# Design review of a minibinder for NADPH-dependent 7-cyano-7-deazaguanine reductase

The target was NADPH-dependent 7-cyano-7-deazaguanine reductase from unclassified Elusimicrobiota.

Target sequence: MTNDEKSKLSRKGLDVRLPEMDVFPNLFPGYRVTLSVPEYTSLCPKTGQPDFGTLTLAYVPGRWCVELKSFKLYIHAYRNVGISYENAVNRVLRDFVRACRPKWACLKGEFTPRGGIRSVVEAESGRRPKGFTRRSEVL

Starting binder sequence: QVYTPAEREVADRVKDEQARRAEAAGIELSEDDLPEPRWARAMLRALGGDPQAAEQALLEMLSQ

Structure prediction before any mutation:
């Protein structure tokens, strides 16, 4: 595998066109939203076989909240995307932050074991609020 | 992703007005402060499709 081919594989799934997430105006300060996606599916970037997992997104809204149907459609589009666990979690968080501009957000991906190894990937954006995002609240 | 002309026009009008207000106040806007069509869509939906109301509400929200 050439250096160019390794570079393309490492970036796979980061720029594939996906449905946009919609938002609606947040009217209240000082609360947290947690969204669980128990049936996440994407494709292994090397083999094309399905990968399975659970995504848990927690955020403290700023000006916007994510609209749930659009979030669902955005996540479901990954079933046709070749992407690593690391890239998927980071891309979902990046795209979410761009759409919603939360005060803080954290995304955890828990993936079905492969070869006896269970992968958990966590990514975080913004400054963690001390009063609402205690460890036990991000499952 | 396809936005309607009304959604794009509201976003553009808010962007233009933000620029005017920032210039008058001597403030430099970052790209992160600029409105996106998805936010204009959100405000139009919240306000029954009224472009003038959506523009004013979005300007007020973004100025906070």
């Amino acid at each position: 595998m050439t250096n160019d081919e390794k570079s393309k594989l490492s970036r796979k799934g980061l720029d594939v066109r996906l449905p946009e997430m919609d938002v609606f105006p947040n009217l209240f300060p000082g609360y947290r939203v947690t969204l669980s996606v128990p049936e996440y599916t994407s494709l292994c970037p090397k083999t094309g076989q399905p990968d399975f997992g659970t995504l848990t997104l927690a955020y403290v809204p700023g000006r916007w909240c994510v609209e749930l149907k659009s979030f669902k459609l955005y996540i479901h589009a990954y079933r046709n995307v070749g992407i690593s666990y690391e890239n998927a979690v980071n891309r979902v968080l990046r795209d979410f932050v761009r759409a919603c501009r939360p005060k803080w957000a954290c995304l955890k991906g828990e993936f079905t074991p492969r070869g006896g190894i269970r992968s958990v990937v966590e990514a975080e954006s913004g400054r963690r609020p001390k009063g609402f995002t205690r460890r036990s609240e991000v499952l | 992703q396809v936005y309607t002309p009304a959604e794009r026009e509201v976003a553009d009008r808010v962007k233009d007005e933000q620029a005017r207000r920032a210039e008058a106040a001597g403030i430099e806007l970052s790209e992160d402060d600029l409105p996106e069509p998805r936010w204009a869509r959100a405000m139009l939906r919240a306000l029954g499709g009224d472009p003038q109301a959506a523009e004013q509400a979005l300007l007020e929200m973004l100025s906070q």

All structures and effects on binding were computed predictions, not measurements.

1. The first design carried P35→L, at a binder loop position with no steady target contact. The bottom line was improved predicted binding, and it became the current lead. Leucine made no steady contact either, but neighboring binder E36 now rested against target R98, while binder Y3 and L62 lost contacts. Removing the rigid proline may have let the loop settle differently.

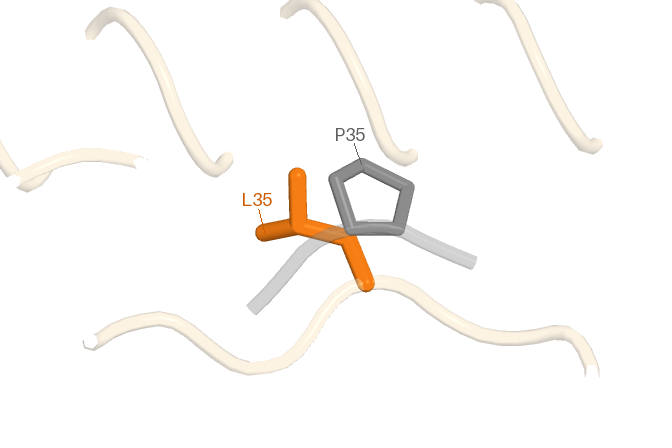
P35→L, with the old side chain gray and the new one orange; target residues, blue in close-ups, are too distant to appear. Only one of the repeated predictions is pictured each time, with dashes for its possible hydrogen bonds; some don't hold up in repeat predictions, and the text doesn't count them.

2. E36→Y, R38→L and L58→A came together. Loop residue E36 had formed a salt bridge with target R98, R38 in helix 2 had hydrogen-bonded to the target's M21 backbone, and L58 in helix 3 had touched target W64. The predicted binding verdict was strongly unfavorable. No reliable pose emerged, perhaps because polar and hydrophobic anchors disappeared at once.

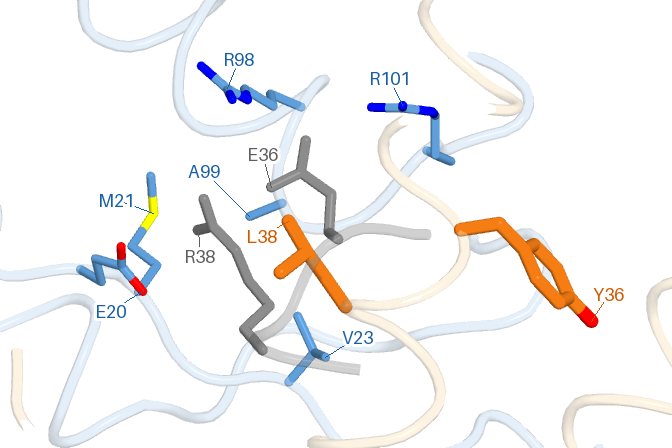
R38→L and E36→Y laid onto the earlier pose, near target M21, R98 and A99.

3. R38→T alone replaced the arginine that bonded to target M21 and touched A99, close to the like-charged target R98. Affinity was predicted to decrease. Threonine hydrogen-bonded to target D22 instead, suggesting that arginine's reach was worth more than relief from charge repulsion.

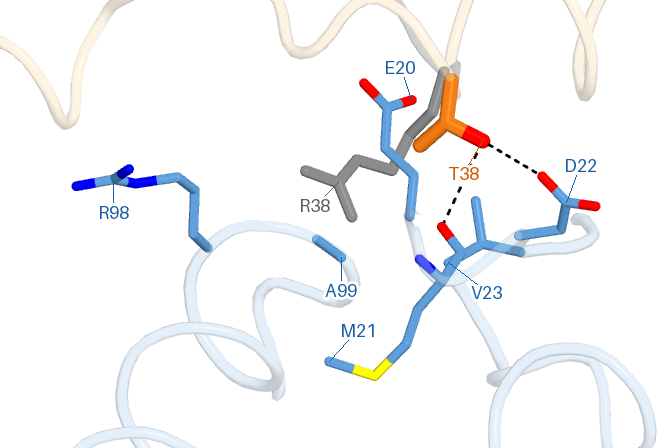
R38→T with target M21, D22, R98 and A99.

4. Q1→L changed the binder's first residue, which lay against target E20, and M43→I changed a helix 2 residue touching target P25 and W64. Relative to the current lead, the pair was predicted to disfavor complex formation. L1 had no lasting contact, and I43 kept only W64. The shorter, branched isoleucine may have spanned that patch poorly, though neither mutation was tested alone.

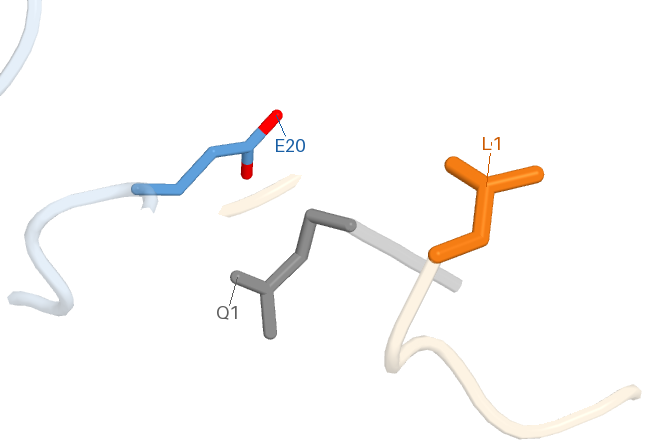
Q1→L beside target E20.

5. This design combined D33→E, W39→H and A46→V. Loop residue D33 had no steady partner. In helix 2, W39 touched target W64 and R101 and bonded to the A99 backbone, while A46 touched target P25. The result was improved predicted binding, and all three mutations entered the current lead. H39 kept W64 and A99, V46 kept P25, and E33 grazed R101, which gained a backbone hydrogen bond with binder L34. A smaller ring may have made room for the loop, and valine may have covered P25 better, but their contributions were not separated.

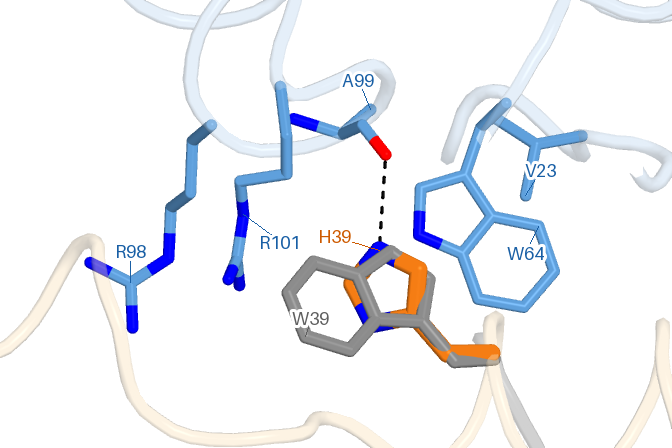
W39→H among target W64, A99 and R101.

6. L47→H altered a helix 2 position without a regular target partner. The computed binding verdict was neutral, and the mutation was not kept. Histidine found no partner either, although binder M43 regained a contact with target W64 lost in the previous design. The position probably lay outside the working interface.

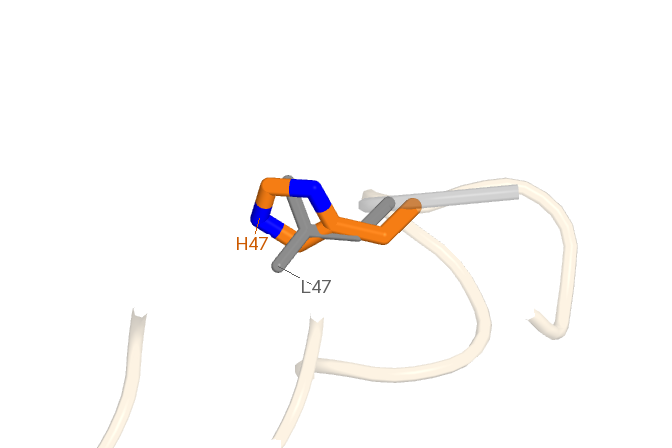
L47→H, with no target residue near enough to draw.

7. E36→G and R38→Y replaced the glutamate bridging target R98 and R101 and the arginine contacting target M21 and A99. Affinity was expected to fall sharply. The binder could not be placed with confidence. Glycine offers no charge and loosens a loop, while tyrosine probably could not reproduce arginine's bonding geometry.

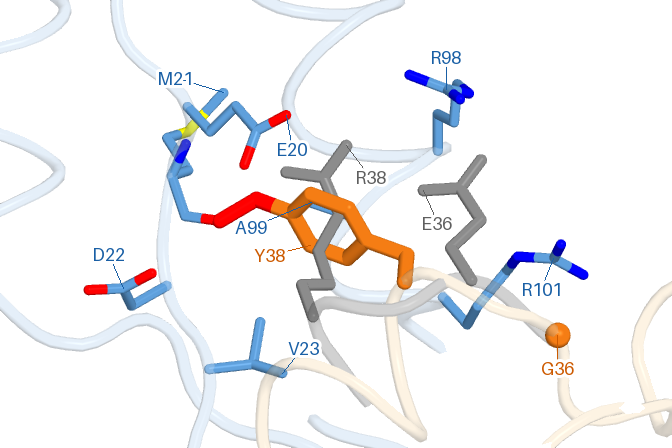
R38→Y and E36→G with target M21, R98, A99 and R101.

8. E36→Y was then made alone, again replacing the partner of target R98 and R101. Against the current lead, it strongly disfavored complex formation in the prediction. Tyrosine still leaned on R98, but both salt bridges were gone. Negative charge therefore seemed to matter more here than packing, which could also partly explain designs 2 and 7.

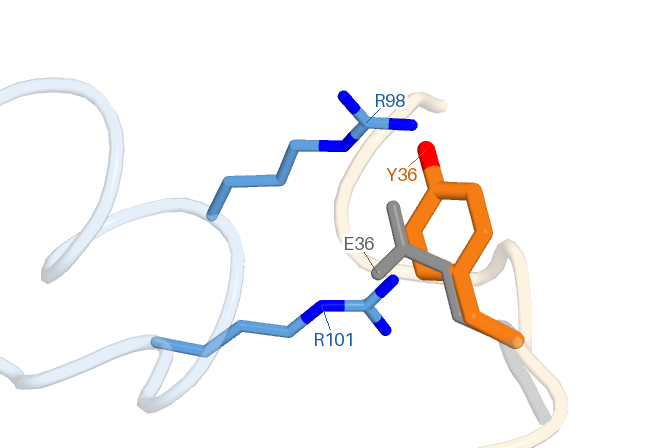
E36→Y beside target R98 and R101.

9. E36→Q, H39→Q and V46→A changed, respectively, the binder's partners for target R98 and R101, for W64 and A99, and for P25. The bottom line was much poorer predicted binding. Q36 made no steady contact, Q39 kept W64 but lost the A99 bond, and A46 still touched P25. Binder D32 and L34 also lost their backbone bonds to R101. Glutamine is close to glutamate in size, so the missing charge was again a plausible contributor.

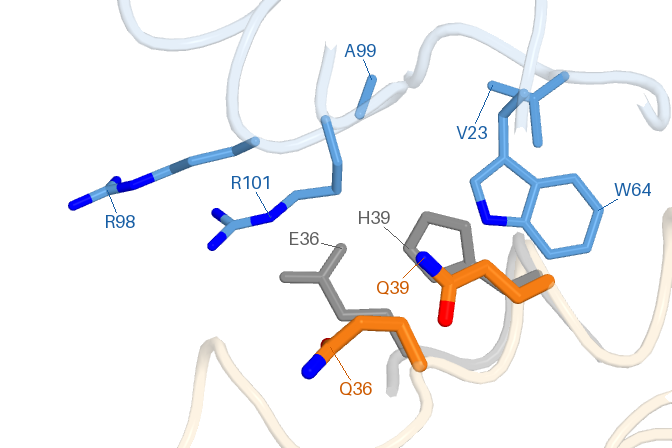
H39→Q and E36→Q with target W64, R98, A99 and R101.

10. E33→Y replaced a residue that only brushed target R101, and H39→D replaced the ring contacting target W64 and A99. The modelled verdict on binding was very unfavorable. No dependable complex was obtained. A short, charged aspartate probably suited the tryptophan surface poorly, although a bulky Y33 could also have disturbed the loop.

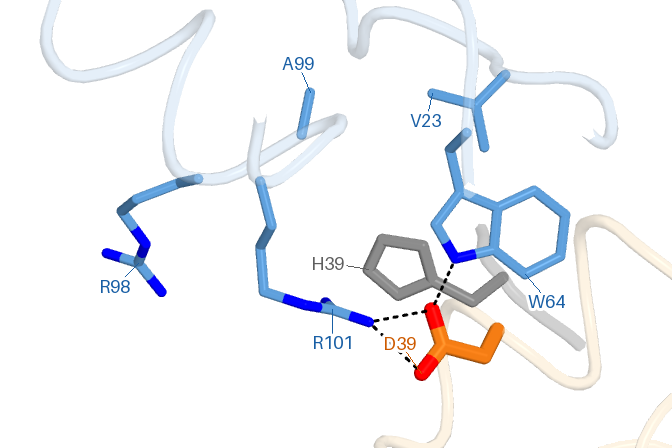
H39→D near target W64, A99 and R101.

11. Y3→I removed a loop tyrosine that touched and hydrogen-bonded to target E20, while L58→H replaced a leucine against target W64. With both, affinity was predicted to drop steeply. I3 lost hold of E20, whereas H58 stayed on W64. The lost bond, a more polar neighbor for the tryptophan, or both could have been responsible.

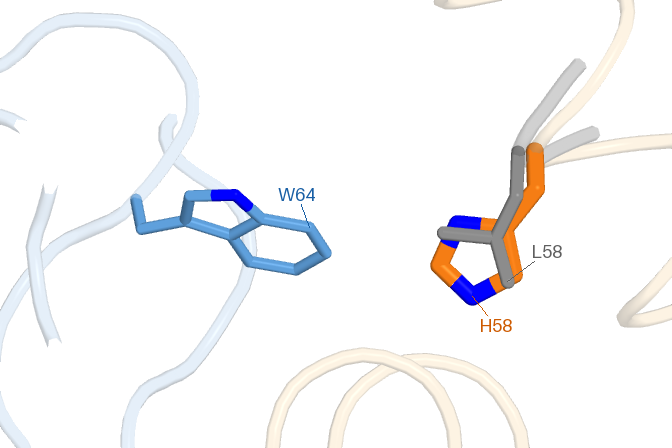
L58→H beside target W64.

12. Q1→S and A19→R were paired. Q1 had touched target E20 and bonded to its backbone, while A19 in helix 1 had no steady partner. Compared with the current lead, the pair was predicted to favor complex formation, and both were carried forward. Neither new residue touched the target consistently, so the contacts did not explain the gain.

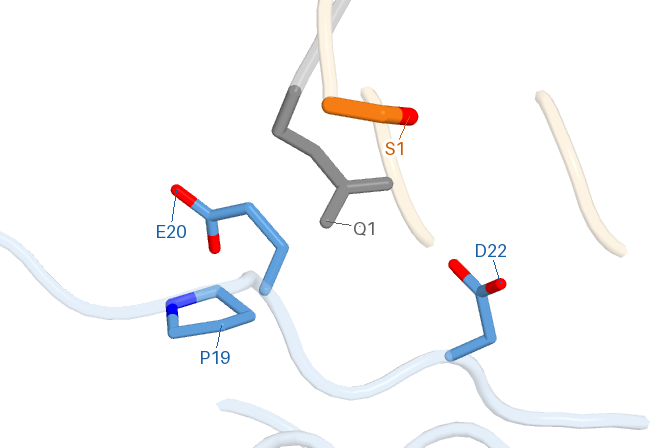
Q1→S with target P19, E20 and D22.

13. A42→I, L58→K and M61→L changed three binder residues around target W64. A42 in helix 2 had also touched target V23, and M61 in helix 3 had met target R63 through packing and a backbone hydrogen bond. The upshot was far poorer computed binding. The pose was uncertain; isoleucine may have crowded a snug site, and lysine brought charge to a hydrophobic contact.

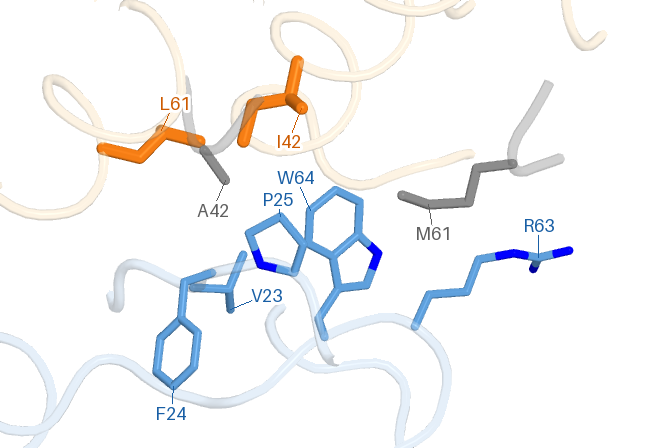
A42→I and M61→L laid onto the earlier pose, near target V23, R63 and W64.

14. L35→D revisited a loop position that still lacked a steady target contact. The predicted binding verdict was unfavorable. Aspartate gained a salt bridge with target R63, but binder M61 lost its backbone bond to that arginine, and binder R41 lost its salt bridge with target D22. The new pairing may have pulled the interface away from better ones.

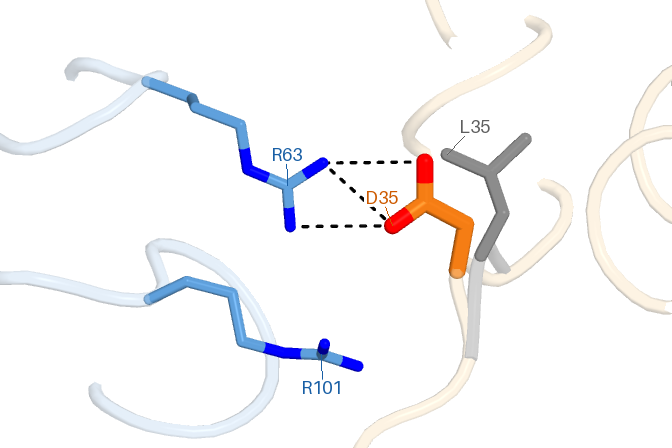
L35→D with target R63 and R101.

15. L34→Y, A42→Y and R45→H came next. L34 had made a backbone bond to target R101, A42 had sat against target V23 and W64, and R45 in helix 2 had formed a salt bridge with target D22. Affinity was expected to decrease greatly. No convincing pose was found. Crowding at position 42 would fit design 13 too, though the lost charge at 45 was another candidate.

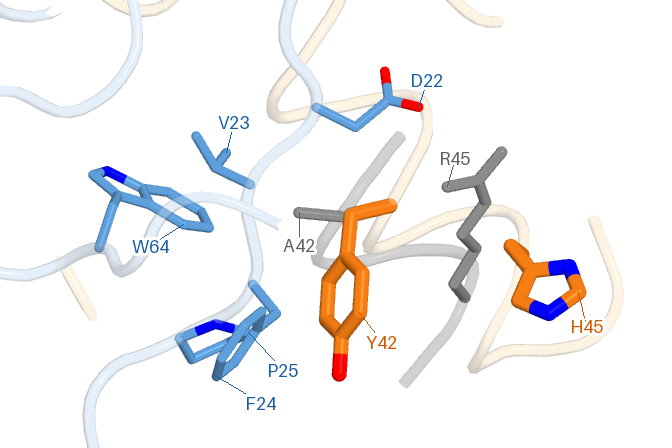
A42→Y and R45→H near target D22, V23 and W64.

16. Y3→L, L34→V and R45→L altered the binder's partners for target E20, R101 and D22, respectively. Relative to the current lead, they were predicted to disfavor complex formation heavily. V34 kept the backbone bond, but L3 and L45 disengaged, and binder R38 lost a salt bridge with E20. A weaker grip on the target's acidic loop was the likeliest cause.

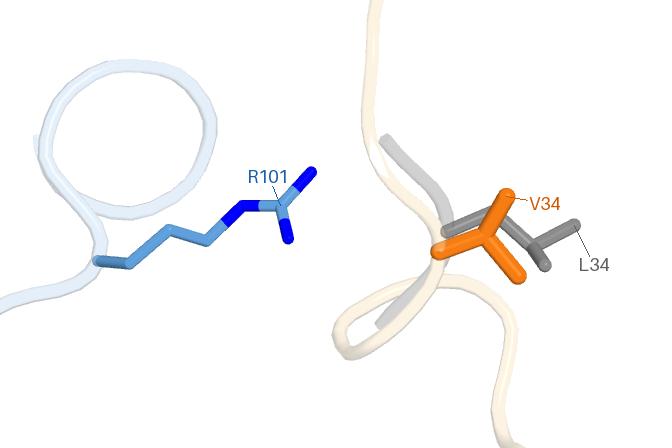
L34→V beside target R101.

17. Y3→F, D32→N and M61→K changed the ring against target E20, a loop residue backbone-bonded to target R101, and the methionine spanning target R63 and W64. The net result was poorer predicted binding. F3 and N32 preserved their contacts, while K61 kept R63 but left W64. That lost hydrophobic contact was a plausible cause, though it was not isolated.

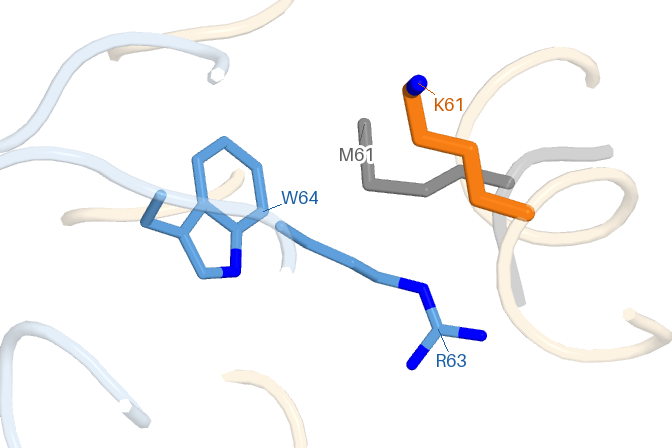
M61→K with target R63 and W64.

18. D32→A and E36→L changed two loop partners of target R101, the latter also paired with R98, while M61→R replaced the contact with target R63 and W64. The computed binding verdict was strongly unfavorable. No trustworthy pose remained. Losing the charge at 36 was probably costly, and binder R61 may also have repelled target R63.

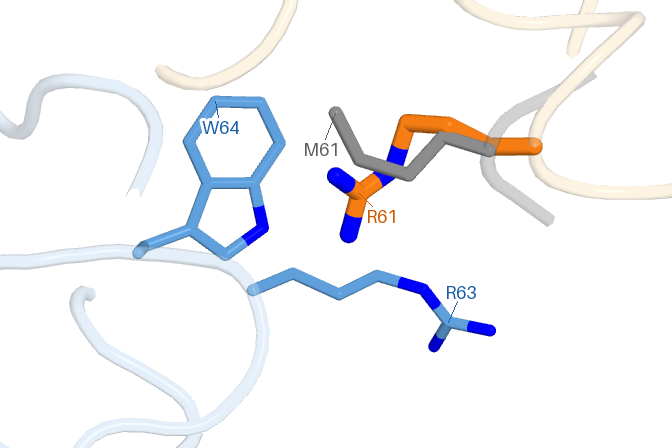
M61→R laid onto the earlier pose, beside target R63 and W64.

The best overall was design 12, carrying Q1→S, A19→R, D33→E, P35→L, W39→H and A46→V. Its predicted binding was far better than the starting binder's, with a confidently modelled interface.

Final binder sequence: SVYTPAEREVADRVKDEQRRRAEAAGIELSEDELLEPRHARAMLRVLGGDPQAAEQALLEMLSQ

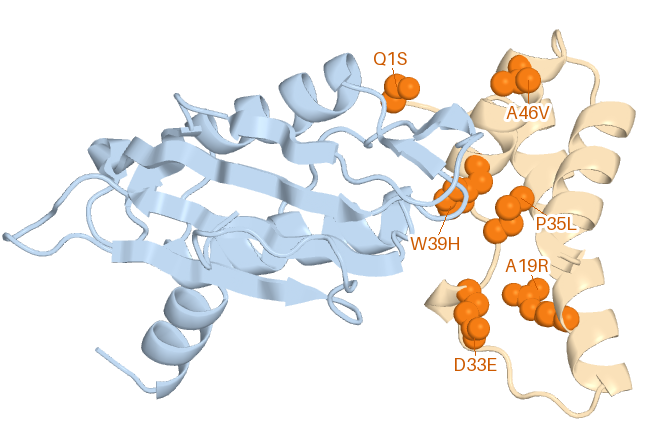
The final complex, with the target pale blue, the binder pale orange and side chains that differ from the start as orange spheres.

The predictions favored a binder that matched two oppositely charged target regions and covered a hydrophobic patch. Target R98 and R101 called for glutamate at binder position 36, supported by backbone bonds from positions 32 to 34. The target's acidic E20 to D22 loop suited arginines at binder 38, 41 and 45, and probably an aromatic ring at 3. Single mutations supported E36 and R38 most directly.

Around target V23, P25 and W64, where the evidence came from combined mutations, the favored binder had a small alanine at 42, valine at 46, and hydrophobic L58 and M61. Its H39 both touched target W64 and bonded to the A99 backbone. The predictions argued against neutralizing 36, replacing R38 or R45, enlarging 42, putting charge beside target W64, or adding a salt bridge at the expense of existing contacts.